# Designing a minibinder against a phage tail protein

The target is a phage tail protein from Burkholderiales.

Target sequence: MTKTNAKKFSLSVAPTFKAPVAIAIPGAGEAQIIFTFKHRTKDELKEFMESLKAADTEDGPNDADVLLDIASGWDLDEPFDAASLEMLTQRYMGAAQAVIGAYFGELTGARTKN

Starting binder sequence: SSMSFFEVFDAVLEAESVEEIREIARRAGANDEQAELFVEFVREALKSEEASEKVIEELQVKAREASGNKELRNFFFLARYLLMMIENRKFKQ

Backbone model:
């Protein structure tokens, strides 16, 4: 297709992007999961953030549902669905923070050393 | 009027001190006690990734225990997600 592997800058963006997320494994260090995240514009990100505020339940927003909203896949063998994400967030207490932090870091450009 | 959650998030990302965090919380509608509590949670979360995880879990517990006060409960839930989104590196000195 193209004669080079370099991609030119374009104003059109892919609807998704992949990023690694490091998840702490109790007693075994870290493992990486490659998430397929949904790209959001600044206005769409604002709407997403406001939706977290609008949850009027005693339990607040559910972490697994938030992950389903910001991503559409991962490189694990398990299916990417609510039940699997509930298992992830229940079994690995730092997982929601790691995934959500990585997502916003990629979208805002705030990741790593500036 | 109070700041939206996105405006709070954006302001926290730009903040360079804990004093700025206190002012942001007040602009978002926190009273003095809530603003100081949020500052204390931010200071604790900045100590390490492990401390951050513990604060995030504590905020969920406090939100669920805030019986009869929807405003306080919502404050704790929002603070929890705000801390998840903040890179610890930004607040490390």
């Amino acid at each position: 297709m193209t004669k080079t592997n370099a991609k030119k800058f374009s104003l059109s963006v892919a609807p998704t992007f992949k990023a690694p997320v490091a998840i702490a494994i109790p007693g075994a260090g870290e493992a990486q999961i490659i998430f397929t995240f949904k790209h959001r514009t600044k206005d769409e990100l604002k709407e997403f953030m406001e939706s977290l505020k609008a949850a009027d339940t005693e339990d607040g927003p559910n972490d697994a549902d938030v992950l389903l909203d910001i991503a559409s896949g991962w490189d694990l063998d398990e299916p990417f669905d609510a039940a699997s994400l509930e298992m992830l967030t229940q079994r690995y207490m730092g997982a929601a923070q790691a995934v959500i932090g990585a997502y916003f870091g990629e979208l805002t450009g705030a990741r790593t050393k500036n | 009027s109070s700041m939206s959650f996105f405006e709070v998030f954006d302001a926290v990302l730009e903040a360079e001190s804990v004093e700025e965090i206190r002012e942001i919380a007040r602009r978002a509608g926190a009273n003095d006690e809530q603003a100081e509590l949020f500052v204390e949670f931010v200071r604790e979360a900045l100590k390490s990734e492990e401390a951050s995880e513990k604060v995030i879990e504590e905020l969920q517990v406090k939100a669920r225990e805030a019986s009869g006060n929807k405003e306080l409960r919502n404050f704790f839930f929002l603070a929890r997600y705000l801390l998840m989104m903040i890179e610890n590196r930004k607040f490390k000195q």

All structures and binding outcomes here are computed predictions, not measurements.

1. Q: The binder takes F to I at position 77 and L to E at 78, both in helix 5. F77 lies against target loop residues E58 to P61, and L78 against target K53. Claim: this variant is predicted to bind better than the start. Agree or disagree? A: Agree, and it becomes the working design. I77 meets target L52, G60 and P61, while E78 keeps the K53 contact and adds a salt bridge. Pairing that lysine with an acid plausibly helps, though neither mutation is tested alone.

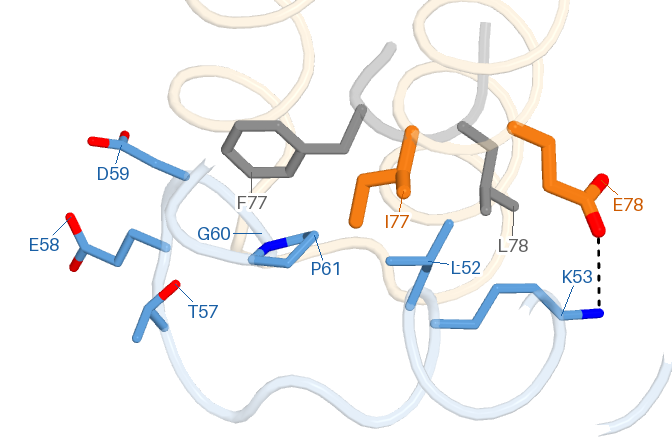
F to I at position 77 and L to E at 78 near target L52, K53 and G60, with old side chains gray, new ones orange and target residues blue. Here and below, any dashes link polar atoms that lie close in one sampled model; the text follows the consensus of the predictions, so the two can differ.

2. Q: In binder helix 5, L83 grazes target Q97, and M84 rests on target Q97 and I100. Would L to M at position 83 and M to I at 84 be expected to raise or lower binding? A: Neither; predicted binding is about the same, and the working design stays. The binder shifts, M83 finds no steady partner, and I84 keeps the methionine's contacts. Either hydrophobic side chain seems to suit position 84.

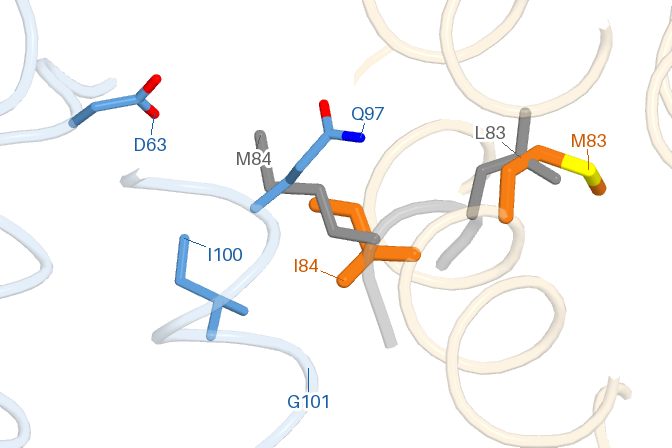
L to M at position 83 and M to I at 84, near target Q97 and I100.

3. Q: Binder F6 touches target K42, Q60 grazes target D59, S67 meets target E58, and M84 meets target Q97 and I100. Where does a variant with F to Y at position 6, Q to H at 60, S to H at 67 and M to V at 84 land? A: Far below the working design in predicted binding. No reliable bound arrangement emerges, so contacts cannot show which mutation is responsible.

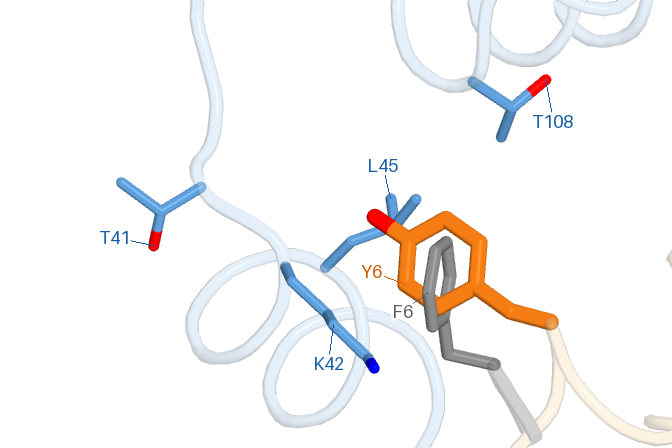
F to Y at position 6, near target K42, L45 and T108.

4. Q: Binder S2 and K70 have no steady partners, E78 pairs with target K53, and E87 hydrogen-bonds to target Q97. What is the predicted outcome of S to K at position 2, K to R at 70, E to Q at 78 and E to H at 87? A: A reduction. The binder shifts, K2 and R70 stay unengaged, and H87 keeps the hydrogen bond. Neutral Q78 still touches target K53 but cannot form the salt bridge, a likely contributor to the drop.

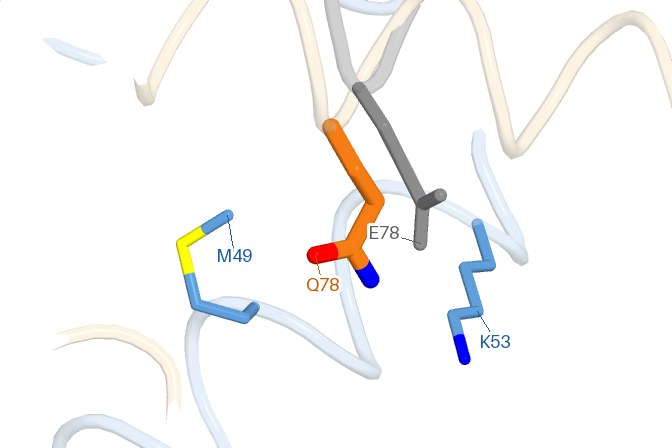
E to Q at position 78, near target M49 and K53.

5. Q: Binder Q60 brushes target D59, S67 touches target E58, and E78 and R80 form salt bridges with target K53 and D63. What would you expect from Q to N at position 60, S to N at 67, E to A at 78 and R to F at 80? A: Much weaker predicted binding, with no dependable placement on the target. Removing both charge pairs may be the cause.

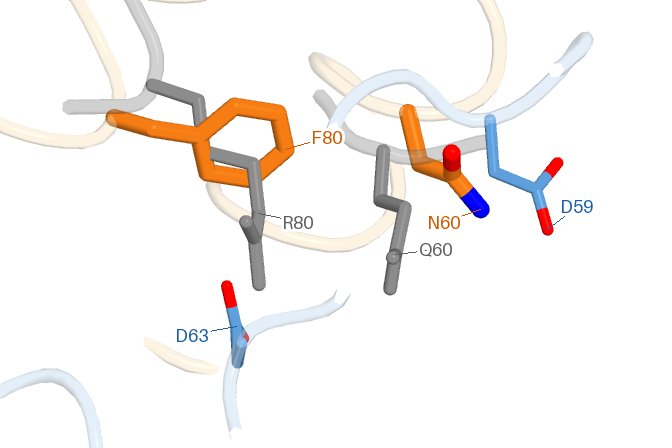
R to F at position 80 and Q to N at 60, overlaid on the working design's pose near target D59 and D63.

6. Q: Binder S52 and E87 hydrogen-bond to target Q97, E57 grazes target M93, and R64 pairs with target D59. Claim: S to N at position 52, E to Q at 57, R to L at 64 and E to R at 87 improve predicted binding. Agree or disagree? A: Disagree; it is predicted to bind worse. In a shifted pose, N52 and Q57 lack steady contacts and R87 touches Q97 without a hydrogen bond. L64 meets D59 but offers it no countercharge. Losing these polar interactions probably matters.

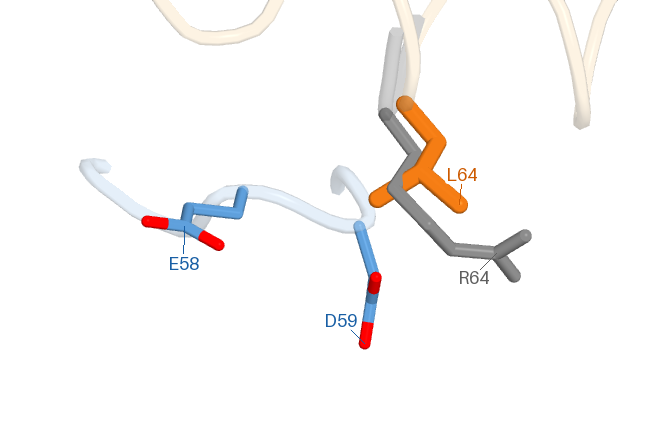
R to L at position 64, near target E58 and D59.

7. Q: Binder Q60 grazes target D59, M84 rests on target Q97 and I100, N88 brushes target G101 and A102, and R89 touches target A110. Would Q to R at position 60, M to I at 84, N to H at 88 and R to Y at 89 be expected to raise or lower binding? A: Raise it, in the prediction, and all four enter the working design. The binder shifts, and R60 lies against target D59 and forms a salt bridge with D63. H88 settles on target G101, A102 and T112 and hydrogen-bonds to the R111 backbone. Y89 lies along target A110, T112 and K113, bonding backbone to backbone with K113. Since I84 keeps the same partners and made little difference in variant 2, the gain probably lies among the other three.

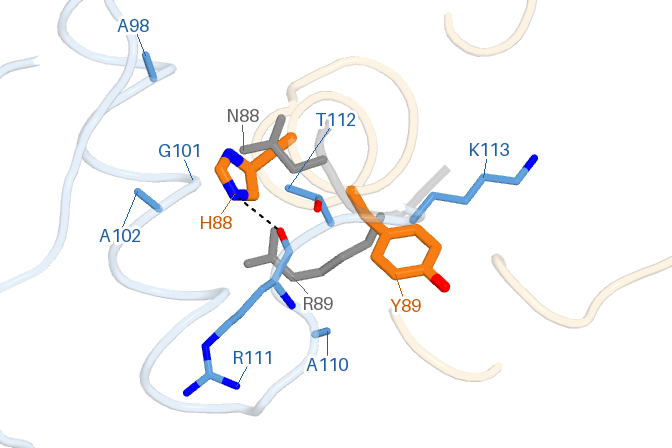
N to H at position 88 and R to Y at 89, near target G101, A102 and A110 to K113.

8. Q: Binder R60 pairs with target D63, and Y81 in helix 5 sits against target L52 and I100. Where does a variant with R to M at position 60 and Y to E at 81 land? A: Far below the working design in predicted binding, with no trustworthy pose. Burying an acid among hydrophobic side chains is probably costly, and methionine cannot replace the arginine's charge.

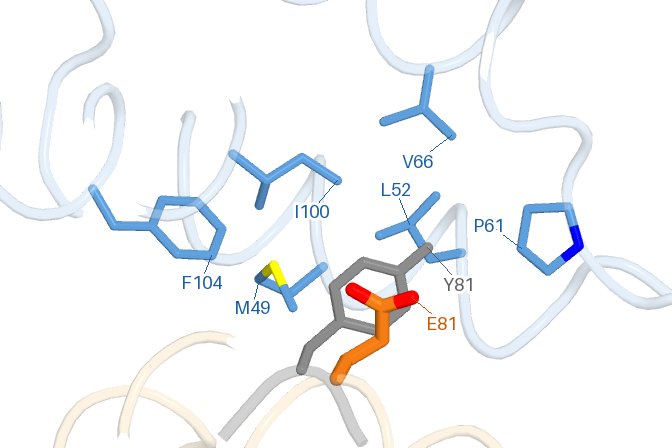
Y to E at position 81, near target M49, L52, I100 and F104.

9. Q: In binder helix 1, F5 touches target M49, and F6 spans target L45, M49, F104 and T108. Binder R60 and Y81 have the partners just described. What is the predicted outcome of F to M at position 5, F to L at 6, R to H at 60 and Y to H at 81? A: A large reduction. In a shifted pose, M5 keeps target M49 and makes a backbone hydrogen bond to E50, but L6 reaches only M49. H60 merely grazes target D63, and H81 bonds to the target L52 backbone but loses I100. Smaller side chains apparently cover the hydrophobic patch less well, and the lost salt bridge may add to the cost.

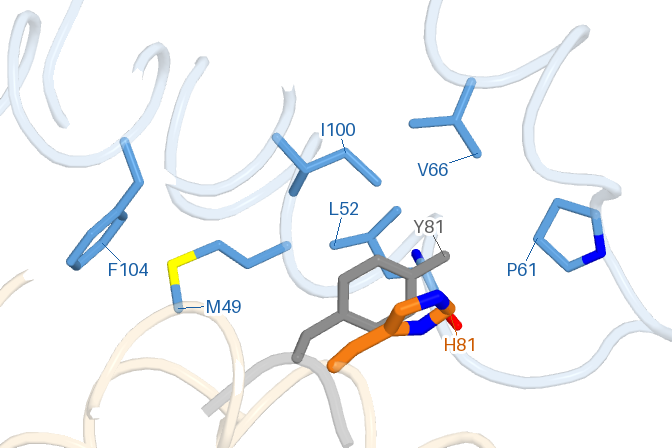
Y to H at position 81, near target L52 and I100.

10. Q: Binder R60 and E78 pair with target D63 and K53, Y81 meets target L52 and I100, and K92 brushes target T112. What would you expect from R to V at position 60, E to Q at 78, Y to I at 81 and K to Q at 92? A: Much weaker predicted binding, and no reliable pose. Isoleucine keeps position 81 hydrophobic, but losing the ring along with both charge pairs seems too much.

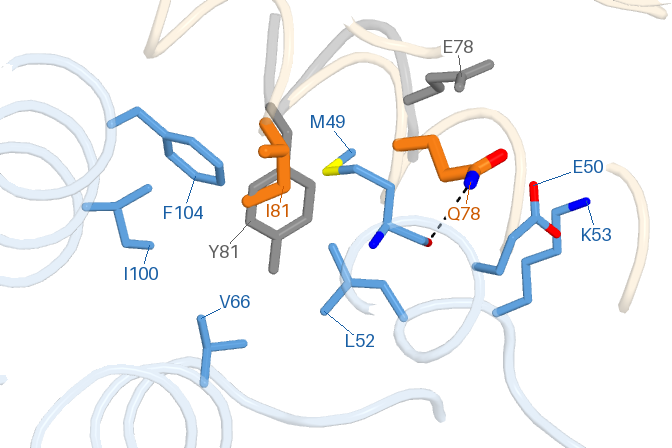
Y to I at position 81 and E to Q at 78, near target L52, K53 and I100.

11. Q: Binder I56 touches target Q97, I77 lies against target L52, D59 and G60, and E78 pairs with target K53. Claim: I to L at position 56, I to D at 77 and E to M at 78 improve predicted binding. Agree or disagree? A: Disagree; the prediction is far worse, and the binder's placement is uncertain. D77 may repel target D59, while M78 has no charge to offer K53.

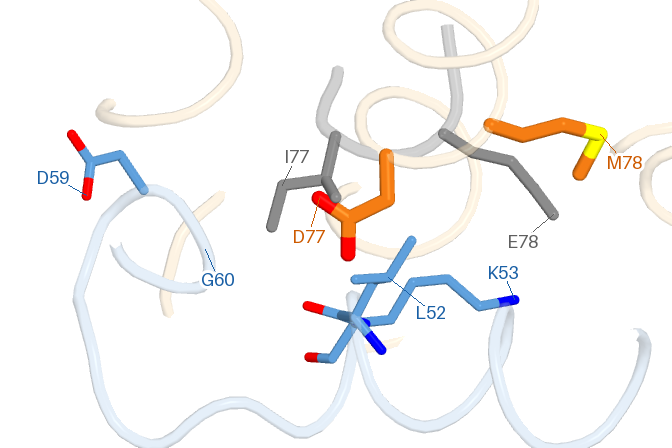
I to D at position 77 and E to M at 78, overlaid on the working design's pose near target K53 and D59.

12. Q: Binder I77 meets target L52, D59 and G60, M85 rests on target F104, Y89 follows the target's terminal loop, and K92 brushes target T112. Would I to H at position 77, M to D at 85, Y to Q at 89 and K to H at 92 be expected to raise or lower binding? A: Lower it sharply, with no dependable modelled complex. Making three packing residues of helix 5 more polar probably spoils that face, though their separate effects are unknown.

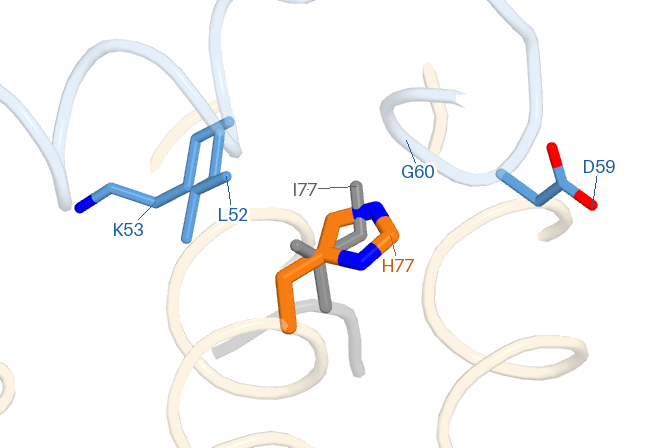
I to H at position 77, overlaid on the working design's pose near target L52, D59 and G60.

13. Q: Binder S67, in a loop, touches target E58, N74 touches target K53, and R80 pairs with target D63. Where does a variant with S to N at position 67, N to D at 74 and R to Q at 80 land? A: Below the working design in predicted binding. N67 and D74 keep their partners, but Q80 has no steady contact, and helix 4 loses some packing against target E58 and D59. The missing salt bridge is the likeliest explanation.

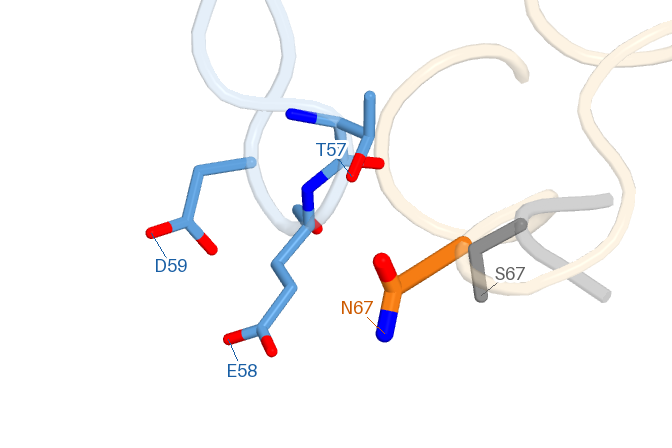
S to N at position 67, near target T57, E58 and D59.

14. Q: Binder F6 covers the hydrophobic patch, R60 and R64 pair with target D63 and D59, and R73 hydrogen-bonds to the target backbone at K53, A55, T57 and E58. What is the predicted outcome of F to V at position 6, R to Q at 60, R to D at 64 and R to L at 73? A: A large reduction. The binder shifts, V6 only grazes target L45 and T108, and Q60 and D64 disengage. L73 touches target A54 and D59, but its side chain cannot donate hydrogen bonds. Stripping positive charge from beside this acidic loop probably hurts, as may the smaller residue at 6.

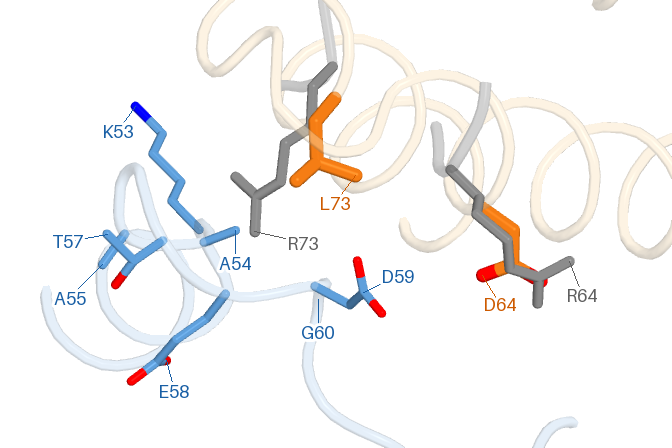
R to L at position 73 and R to D at 64, near target A55, T57, E58 and D59.

15. Q: Binder R60 pairs with target D63, R73 holds the target's loop backbone, and M85 rests on target F104. What would you expect from R to K at position 60, R to K at 73 and M to N at 85? A: Weaker predicted binding. K60 keeps the salt bridge and N85 still touches F104, but K73 only brushes target E58, and binder R64 loses its bridge to target D59. Position 73 seems to need arginine's spread of hydrogen-bond donors as well as its charge, although polar N85 may also contribute.

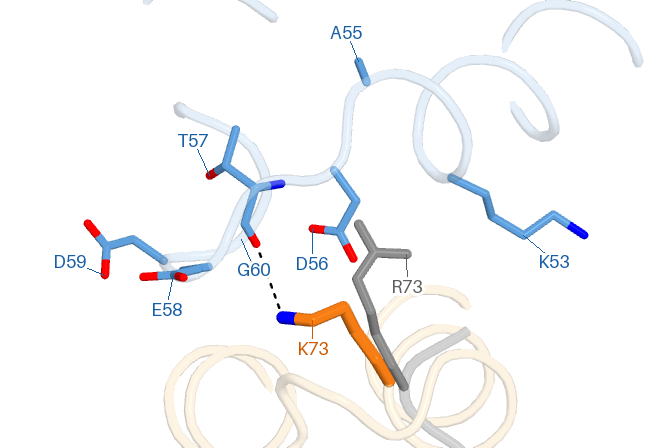
R to K at position 73, near target K53, A55, T57 and E58.

16. Q: Binder S4, just before helix 1, and K70 have no steady partners, while K90 sits near the like-charged target K113. Claim: S to D at position 4, K to R at 70 and K to Y at 90 improve predicted binding. Agree or disagree? A: Agree, and all three join the working design. D4 forms a salt bridge with target K46, Y90 lies against target K113, and R70 only grazes target K53 and A55. Adding an attraction while removing a repulsion plausibly explains the gain.

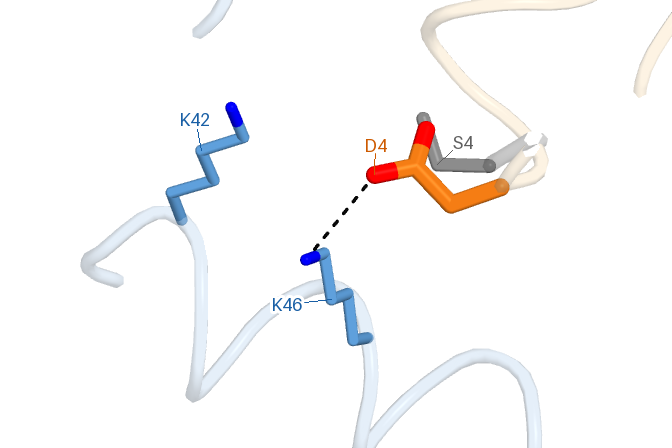
S to D at position 4, near target K42 and K46.

17. Q: Binder F9 touches target A110 and E53 grazes target Q97. Binder R60 and I77 both meet target D59, now R60's salt-bridge partner. Would F to N at position 9, E to A at 53, R to F at 60 and I to L at 77 be expected to raise or lower binding? A: Lower it greatly, in the prediction. N9 disengages, A53 still grazes Q97, F60 moves to target P61, and L77 meets target L52 and P61. The new packing apparently cannot offset the lost charge pair and helix 1 contacts.

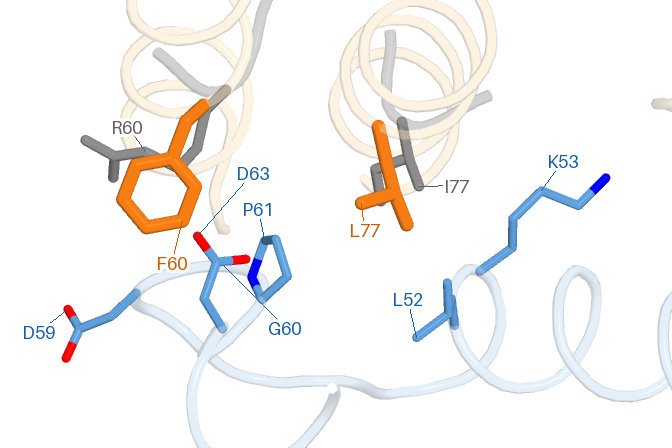
I to L at position 77 and R to F at 60, near target L52, D59 and P61.

The best design is variant 16, which also carries the mutations of variants 1 and 7. It is predicted to bind far better than the start, with a confidently modelled interface.

Final binder sequence: SSMDFFEVFDAVLEAESVEEIREIARRAGANDEQAELFVEFVREALKSEEASEKVIEELRVKAREASGNRELRNFFIEARYLLIMIEHYYFKQ

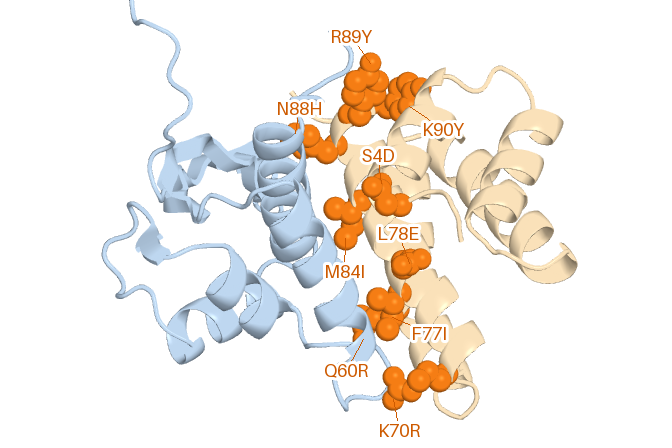
The final complex, with the target pale blue, the binder pale orange and side chains that differ from the start as orange spheres.

For this target, the predictions favor a hydrophobic center with matched charges around it. Aromatic binder residues at 5, 6 and 81 and nonpolar ones at 84 and 85 cover target L45, M49, L52, I100 and F104. Binder arginines at 60, 64 and 80 face target D59 and D63, with I77 packed alongside and R73 bonding to the target backbone. Acids at binder positions 4 and 78 pair with target K46 and K53, and rings at 9, 88, 89 and 90 engage the target loop from A110 to K113.

The predictions disfavor shrinking F6 or Y81, placing acids at 77, 81 or 85, removing the salt bridges, and replacing R73, even with lysine. Because every variant combines mutations, these preferences are inferences about each position's share.